# Designing an antibody Fv against a Collinsella RelE/ParE toxin

The target is a type II toxin-antitoxin system RelE/ParE family toxin from Collinsella.

Target sequence: MAYNVKILPTAEQEVDDIVDYLLGHGIFTARHFPDKYRSQLQLLQSGVVDYGLSKLPELAVLGYHACLVNSYVMLYYYDNEDVVIAHVFHQSQDYAALVISRNRFELLDDD

Starting Fv, with heavy (HC) and light (LC) chains each numbered sequentially: VH: EVQLVESGGGLIQPGGSLRLSCVVSGFDVDYIFLSWIRQAPGKGLEWVSVIYLAGDTYYADSVKGRFTISRDSSQNTLYLQMNSLRAEDTAVYYCARGPSKLYAWGQGTLVTVSS VL: DIQMTQSPSPLSASVGDRVTITCQASQDISNKLNWYQQKPGKAPKLLIHDASTLQAGVPSRFSGSGSGTDFTFTISSLQPEDIATYYCQQYVGYPLTFGGGTKVEIK

Predicted structure:
């Protein structure tokens, strides 16, 4: 095992919001995202794949890597032996702005 | 739509064990976030445990080390294994969809821990 | 742990009245607050999330507001079917914590 996958609370809430949204759009759609999400987590854990830094300069300078999960962008970074999943947004969102806004609440995480 | 039905509650003596089940229908149990919430008779709501979509689990301090949340995709069922039960564990136990926003709830199953 | 304090409890009002329930957090929780309705003998039902966002299918007479530590839940015109206990809940961190509940009764 090359990395430990860690998923931040903000990313978990964003994934839950996506699943809840997709449940309203049919069973096939609602399954496809979790299947792809798990597959990407396994690839990152294995260390076989590194999708590189985000194409958005404001995220790249913060060290965020980016990959796709269907039509969603998964933002992650490396911390020693960990790959840390920080955010999951729809690719059409202004997610650079959302990252700055939501990262302030990771500093309040008691867990 | 996702529906949740709890079962397995009953009367048990202190120190005993009980496993609660929550049958999930309308979607796959390991594709969603699921929580256990309890409510002592005539009292408010208390968070017990959560299992995340990716498999991570978290517990309230009052149950940590005694309760185990798990799921079985072949039966599409969420479980709460409760060991070393105490009188203060007496409650209606609900399963709910979501880790933070509890979108859908079962109707609950009563656990009574009494000598 | 984050303590959630609700008031009033209980609350009696007449059909058509404006009902206001407050919820106070022991620390800043931003807008990470949900409201649930629990009718007698039933499971809770999520009405409002993120302080002010109504769940689909929730009647527009229900509303929420607030940020930080002070939050308000409002029923603009109380209906007989709104008899229930209402709970606030924070989700900034674990453990998730609920207010003590506000039982709303028709007088």
């Amino acid at each position: 095992m090359a990395y430990n996958v860690k998923i931040l609370p903000t990313a978990e809430q964003e994934v839950d919001d996506i699943v809840d949204y997709l449940l309203g759009h049919g069973i096939f759609t609602a399954r496809h995202f979790p299947d792809k999400y798990r597959s990407q987590l396994q690839l990152l854990q294995s260390g076989v794949v590194d999708y590189g830094l985000s194409k958005l300069p404001e995220l790249a300078v913060l060290g965020y890597h980016a990959c796709l999960v269907n039509s969603y962008v998964m933002l992650y970074y490396y911390d020693n032996e960990d790959v840390v999943i920080a955010h999951v947004f729809h690719q059409s969102q202004d997610y650079a702005a959302l990252v700055i806004s939501r990262n302030r609440f990771e500093l309040l995480d008691d867990d | 739509e996702v529906q949740l039905v709890e079962s397995g509650g009953g009367l048990i003596q202190p120190g005993g064990s009980l496993r609660l089940s929550c049958v999930v229908s309308g979607f796959d149990v390991d594709y969603i976030f699921l929580s256990w919430i309890r409510q002592a008779p005539g009292k408010g709501l208390e968070w017990v445990s959560v299992i995340y979509l990716a498999g991570d689990t978290y517990y309230a301090d009052s149950v940590k080390g005694r309760f185990t949340i798990s799921r079985d995709s072949s039966q599409n069922t969420l479980y709460l294994q409760m060991n070393s039960l105490r009188a203060e564990d007496t409650a209606v136990y609900y399963c709910a969809r979501g880790p933070s926003k509890l979108y859908a709830w079962g109707q609950g199953t009563l656990v009574t821990v009494s000598s | 742990d984050i303590q959630m304090t609700q008031s009033p409890s209980p609350l009696s009002a007449s059909v058509g009245d404006r009902v206001t329930i407050t919820c106070q957090a022991s620390q800043d929780i931003s807008n990470k607050l949900n409201w649930y309705q629990q009718k007698p003998g039933k499971a809770p039902k999520l009405l409002i999330h993120d302080a002010s966002t109504l769940q689909a299918g929730v009647p527009s007479r229900f509303s929420g507001s607030g940020s930080g530590t002070d939050f308000t839940f409002t029923i603009s015109s109380l209906q007989p079917e709104d008899i229930a206990t209402y709970y606030c809940q924070q989700y900034v961190g674990y453990p998730l914590t609920f207010g003590g509940g506000t039982k709303v009764e028709i007088k």

All structures and effects on binding described here are computed predictions, not measurements.

## CDR-H3, CDR-H1 and CDR-L1

Variant HC K101R has higher predicted affinity than the starting design. Lys101 forms a salt bridge with target Asp17. Arginine keeps it, packs against target Gln13 and adds a backbone hydrogen bond there. Its broader guanidinium group may suit this polar stretch of helix, although the whole pose also shifts. This variant becomes the current lead.

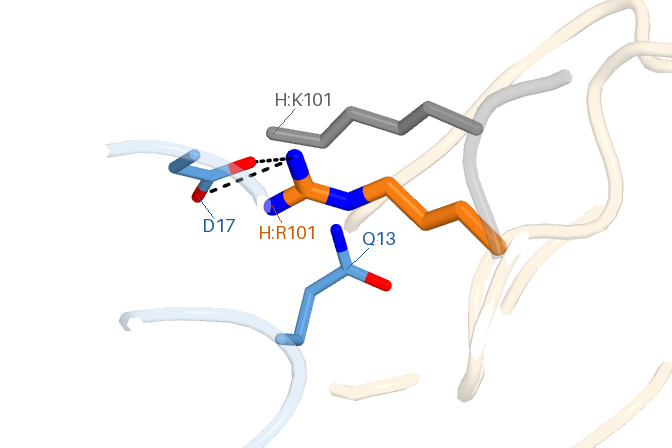
HC K101R beside target Gln13 and Asp17, with the old side chain gray, the new one orange and target residues blue. Only one of the repeated predictions is pictured each time, with dashes for its possible hydrogen bonds; the discussion ignores those that don't recur across predictions.

Against the current lead, HC Y31N is predicted to bind more weakly. Tyr31 lies against target Arg31 and Pro34 and hydrogen-bonds to Asp35. Asparagine adds a hydrogen bond to target Arg38 but gives up the Arg31 packing, and the pose moves. In this setting, the new bond apparently does not repay the lost contacts.

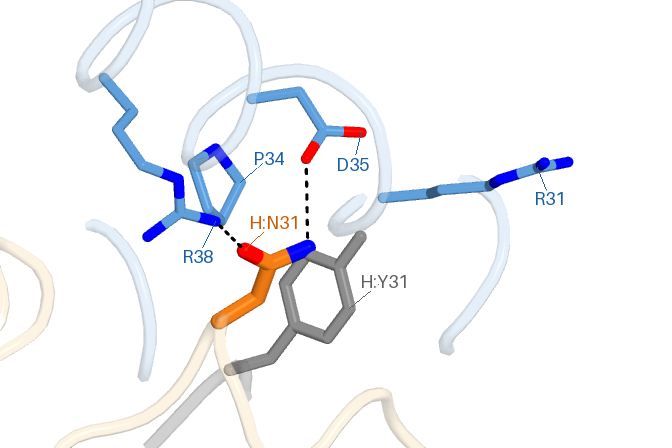
HC Y31N with target Arg31, Pro34, Asp35 and Arg38.

LC K32N reduces modelled target engagement. Lys32 rests against target Thr10 and Phe105, whereas the shorter asparagine only grazes Thr10 and Arg102. Lysine's long aliphatic stem probably helps cover the Phe105 ring.

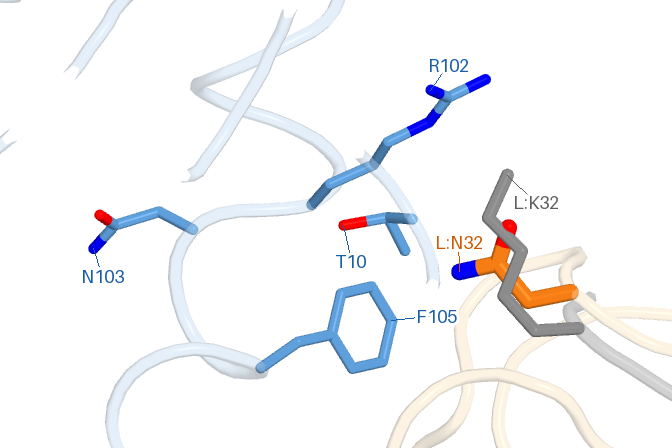
LC K32N with target Thr10, Arg102, Asn103 and Phe105.

HC F33T leaves predicted binding essentially unchanged. Phe33 covers target Glu12, Val15 and Asp16, while threonine just brushes Asp16. An aromatic ring seems dispensable on this largely acidic patch. With no gain, the current lead stays.

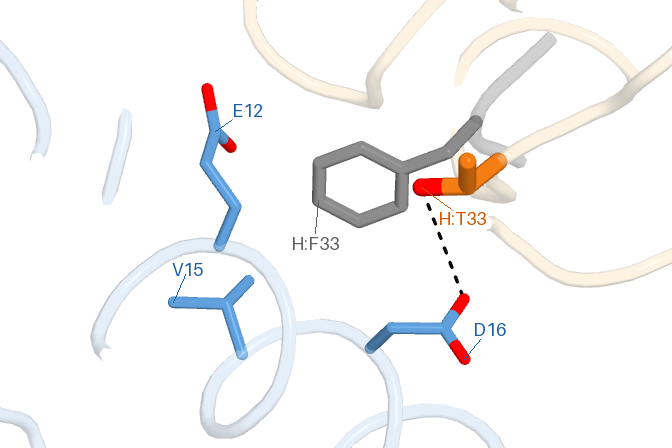
HC F33T with target Glu12, Val15 and Asp16.

## The heavy-chain loops and the light-chain edge

The HC Y58K/LC K32Y variant is expected to keep the affinity of the current lead. HC Tyr58 hydrogen-bonds to the backbone of target Ile7, but lysine finds no stable partner. LC Tyr32 retains target Thr10 and loses Phe105. The pose shifts and new contacts, including HC Arg97 with target Asp16, may compensate. Neither edit is kept.

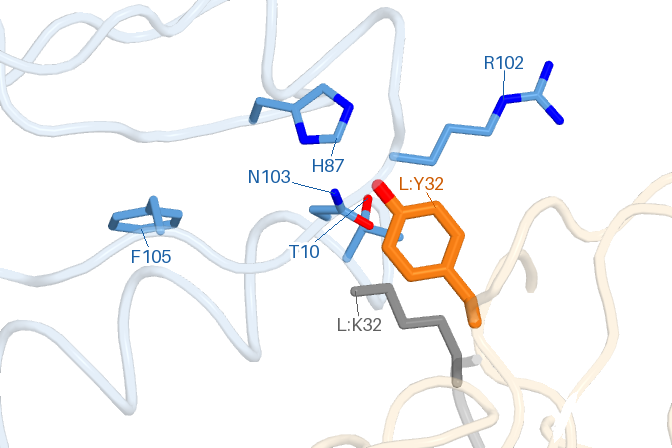
LC K32Y with target Thr10, Arg102 and Phe105.

Set against the current lead, HC D56V/R101Y shows inferior predicted binding. Position 56 is peripheral with either side chain. Tyr101 preserves arginine's contacts with target Gln13 but cannot form the salt bridge to Asp17. The missing charge is a plausible cause, though the paired edits cannot be separated.

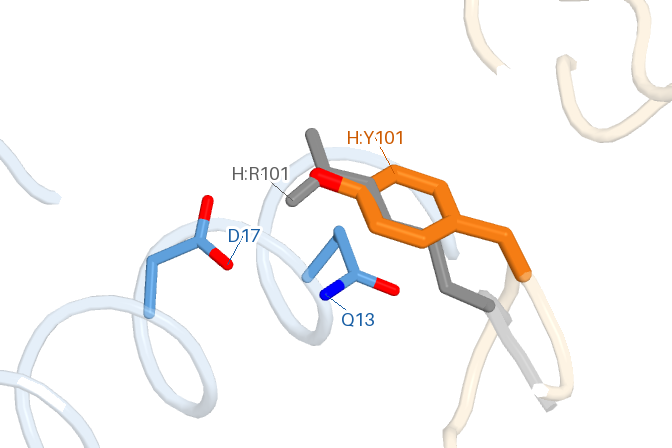
HC R101Y with target Gln13 and Asp17.

Variant HC Y31W has lower predicted affinity. The larger ring extends tyrosine's packing to target Ala30, but the hydrogen bond to Asp35 disappears, as does the salt bridge between HC Asp28 and target Arg31. Extra bulk seems a poor exchange for these polar contacts.

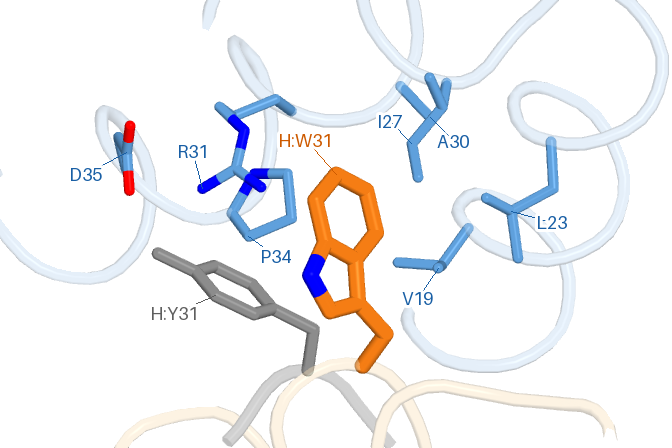
HC Y31W with target Ala30, Arg31, Pro34 and Asp35.

Compared with the current lead, HC F27G/LC I29R/LC K32Q is modelled as weaker. Glycine removes HC Phe27's packing against target Leu23. LC Arg29 loses isoleucine's slight touch on target Phe105, and LC Gln32 holds Thr10 but not Phe105. Uncovering these hydrophobic residues may explain the decline, but no single edit can be blamed.

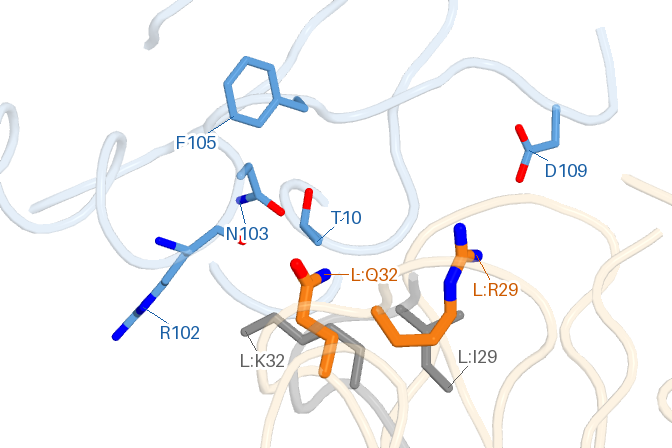
LC K32Q/I29R with target Thr10, Arg102, Phe105 and Asp109.

LC G93R lowers predicted engagement. Gly93 sits at the fringe of target Pro9 and Leu108, and arginine only skims Pro9 and Phe105, without finding an acidic partner. LC Ile2 and Lys32 lose their packing on target Leu108 and Phe105, respectively, suggesting that the long side chain disturbs its neighbors.

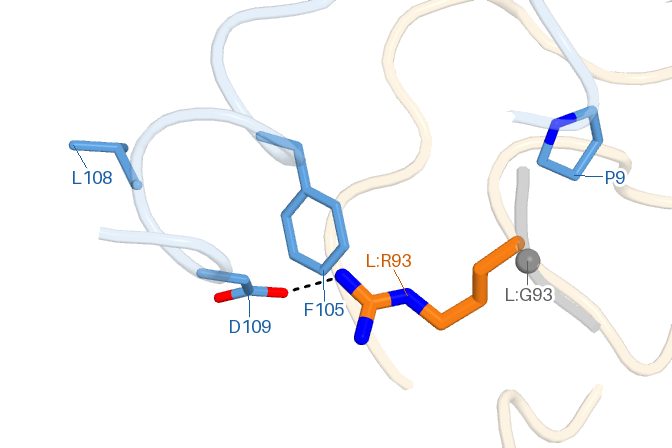
LC G93R with target Pro9, Phe105, Leu108 and Asp109.

## The target's helices and C-terminal tail

HC Y31N/F33E/Y103R is predicted to bind better than the current lead. Tyr103 hydrogen-bonds to target Asp16, whereas arginine forms salt bridges with both Asp16 and Asp20, one helical turn apart. Asn31 again trades target Arg31 for a hydrogen bond to Arg38, and here loses Asp35 too. Glu33 replaces aromatic packing with a negative charge near target Glu12 and Asp16, which should be repulsive. The pose shifts, bringing HC Phe27 against target Ile27, Ala30 and Arg31.

Since Y31N alone fared worse, Arg103 is an attractive explanation, but it is never tested by itself. All three edits enter the current lead.

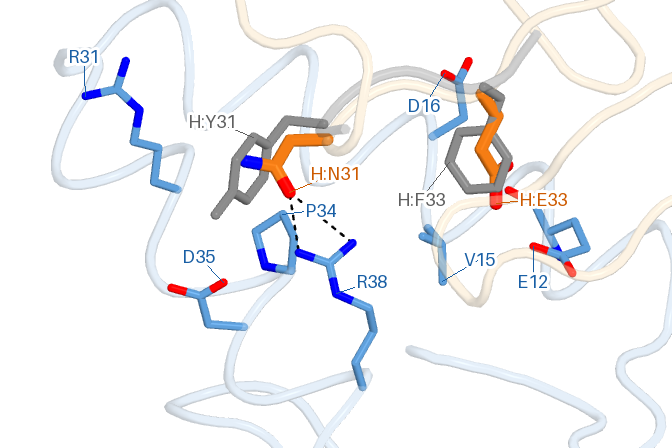
HC Y31N/F33E with target Glu12, Asp16, Pro34 and Arg38.

The HC L53E variant is expected to lose a great deal of affinity. Leu53 nestles against target Val15, Pro34 and Tyr37 and makes a backbone hydrogen bond with Arg38. With glutamate, the complex cannot be modelled reliably, so its new contacts are unknown. Burying a carboxylate in this hydrophobic site is probably very costly.

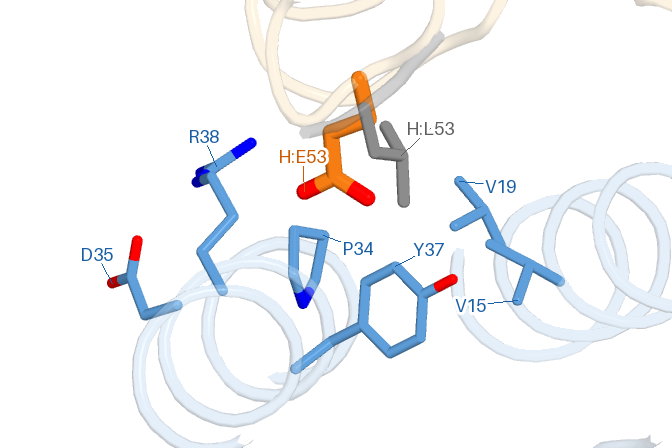
HC L53E laid onto the earlier design's pose, with target Val15, Pro34, Tyr37 and Arg38.

HC Y58F is indistinguishable from the current lead in predicted binding. In this pose Tyr58 leans on target Asp111, while phenylalanine makes only glancing contact with Asp109. The hydroxyl appears to contribute little at the acidic tail, and the edit is not kept.

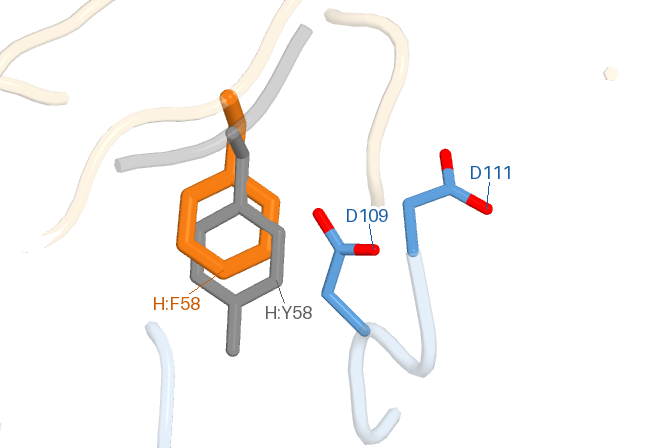
HC Y58F with target Asp109 and Asp111.

Variant HC Y58K/LC V92L has higher predicted affinity. HC Lys58 replaces tyrosine's packing with salt bridges to target Asp109 and Asp111. LC Val92 hardly reaches target Pro9 and Phe105, but the longer leucine packs against Phe105 and Leu108. Both edits suit the local chemistry, and their shares cannot be separated. Lys58 found no partner in the earlier variant, so its contacts evidently depend on the pose and the surrounding edits. Both are carried into the current lead.

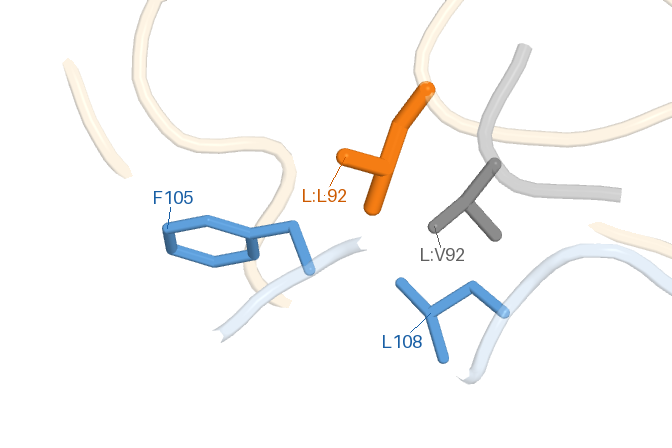
LC V92L with target Phe105 and Leu108.

## Heavy-chain contacts along the helices

Relative to the current lead, HC P99H/R103K is predicted to be weaker. Pro99 packs against target Asp16, which histidine scarcely contacts. Lys103 keeps the salt bridge to target Asp20 but loses the one to Asp16. Both edits loosen their hold on Asp16, and removing proline may also make the loop more flexible.

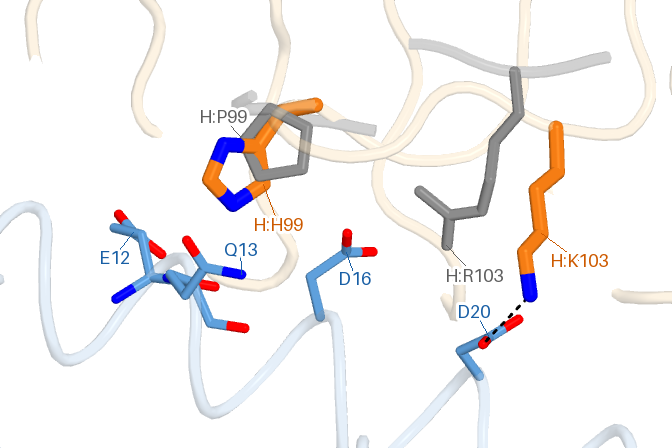
HC P99H/R103K with target Glu12, Gln13, Asp16 and Asp20.

HC A54V reduces modelled engagement. Ala54 lies at the margin of target Ile7, Arg38 and Leu41, and valine gains packing against Tyr37. The contacts do not readily explain the decline, though a branched side chain may fit this turn poorly.

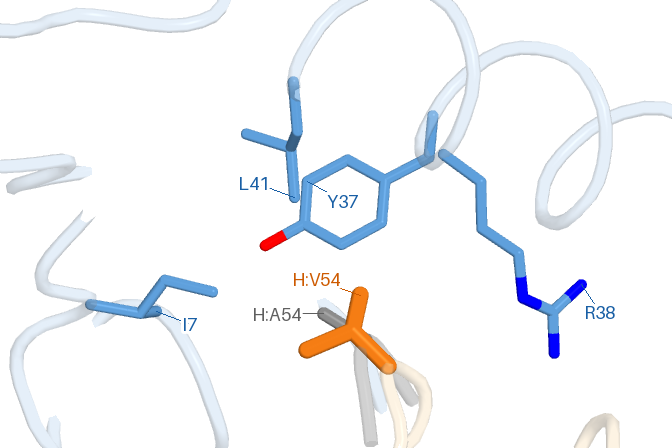
HC A54V with target Ile7, Tyr37, Arg38 and Leu41.

HC F27Y/R103K is predicted to bind worse than the current lead. Tyr27 keeps phenylalanine's contacts with target Leu23, Ile27 and Ala30 but loses Arg31, and the neighboring HC Asp28 loses its salt bridge to that residue. Lys103 again pairs with target Asp20 alone. Both variants carrying R103K decline, which suggests that arginine spans the two aspartates better, although each includes another edit.

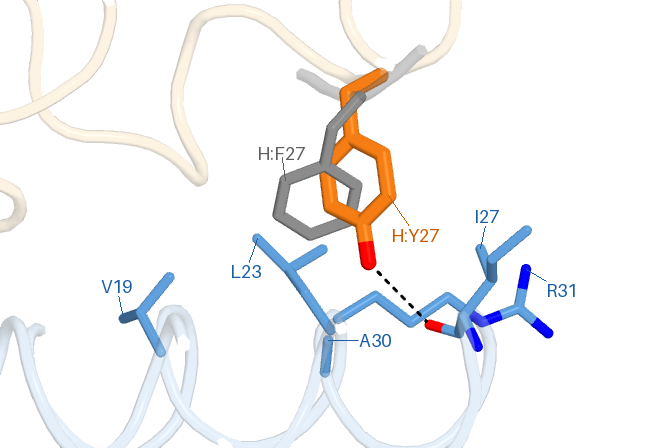
HC F27Y with target Leu23, Ile27, Ala30 and Arg31.

The HC N31D/I32R variant is expected to lose much of the current lead's affinity. Asp31 keeps target Pro34 and turns asparagine's hydrogen bond with Arg38 into a salt bridge. Ile32 only brushes target Val19, whereas arginine packs against Val19 and Leu23 and pairs with Asp20. However, HC Phe27 loses target Leu23, Ile27 and Ala30. Arg32 may displace that ring, at a cost the new salt bridges cannot repay, though neither edit is isolated.

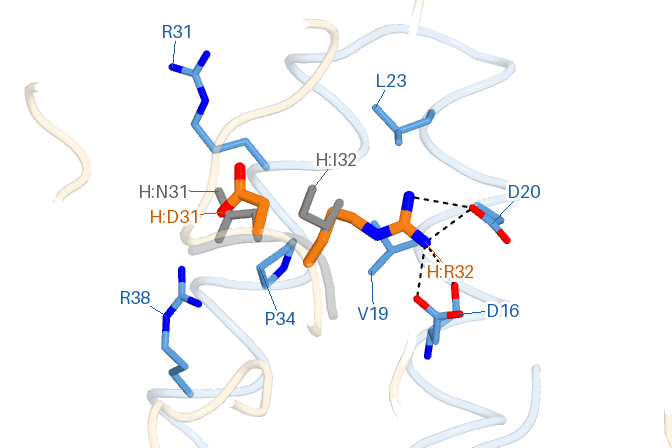
HC N31D/I32R with target Val19, Asp20, Leu23, Pro34 and Arg38.

## What the target asks of a binder

The best design overall carries HC Y31N/F33E/Y58K/K101R/Y103R and LC V92L. It is predicted to bind far better than the starting Fv, with a confidently modelled interface.

Final sequence: VH: EVQLVESGGGLIQPGGSLRLSCVVSGFDVDNIELSWIRQAPGKGLEWVSVIYLAGDTKYADSVKGRFTISRDSSQNTLYLQMNSLRAEDTAVYYCARGPSRLRAWGQGTLVTVSS VL: DIQMTQSPSPLSASVGDRVTITCQASQDISNKLNWYQQKPGKAPKLLIHDASTLQAGVPSRFSGSGSGTDFTFTISSLQPEDIATYYCQQYLGYPLTFGGGTKVEIK

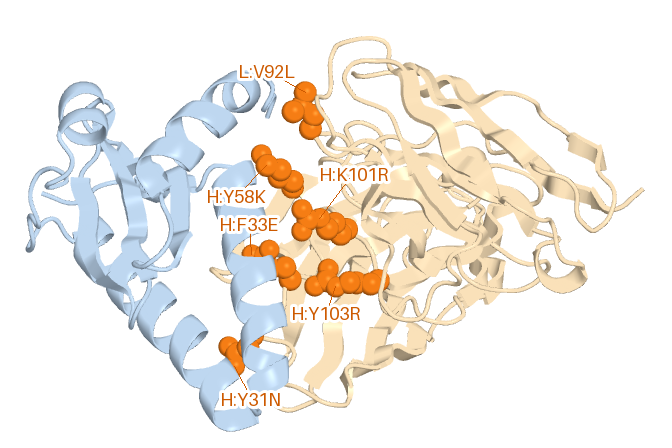
The final complex, with the target pale blue, the binder pale orange and side chains that differ from the start as orange spheres.

The predictions favor positive charge facing the target's acidic helix, with HC Arg101 at Asp17, HC Arg103 across Asp16 and Asp20, and HC Arg97 also at Asp20. HC Lys58 can extend this pairing to the tail at target Asp109 and Asp111.

They also favor hydrophobic side chains on the target's nonpolar patches. HC Leu53 sits against Val15, Pro34 and Tyr37, HC Phe27 against Leu23, Ile27 and Ala30, and LC Leu92 against Phe105 and Leu108. At the polar rim, HC Asp28 and Asn31 meet target Arg31 and Arg38, respectively, although asparagine is favored only in combination. HC position 33 appears tolerant, and its glutamate is not shown to help.

The predictions argue against a carboxylate at HC 53, extra bulk at HC 31, HC 54 or LC 93, and asparagine at LC 32. With less certainty, they disfavor lysine at HC 103 and any new salt bridge that comes at the expense of HC Phe27's packing.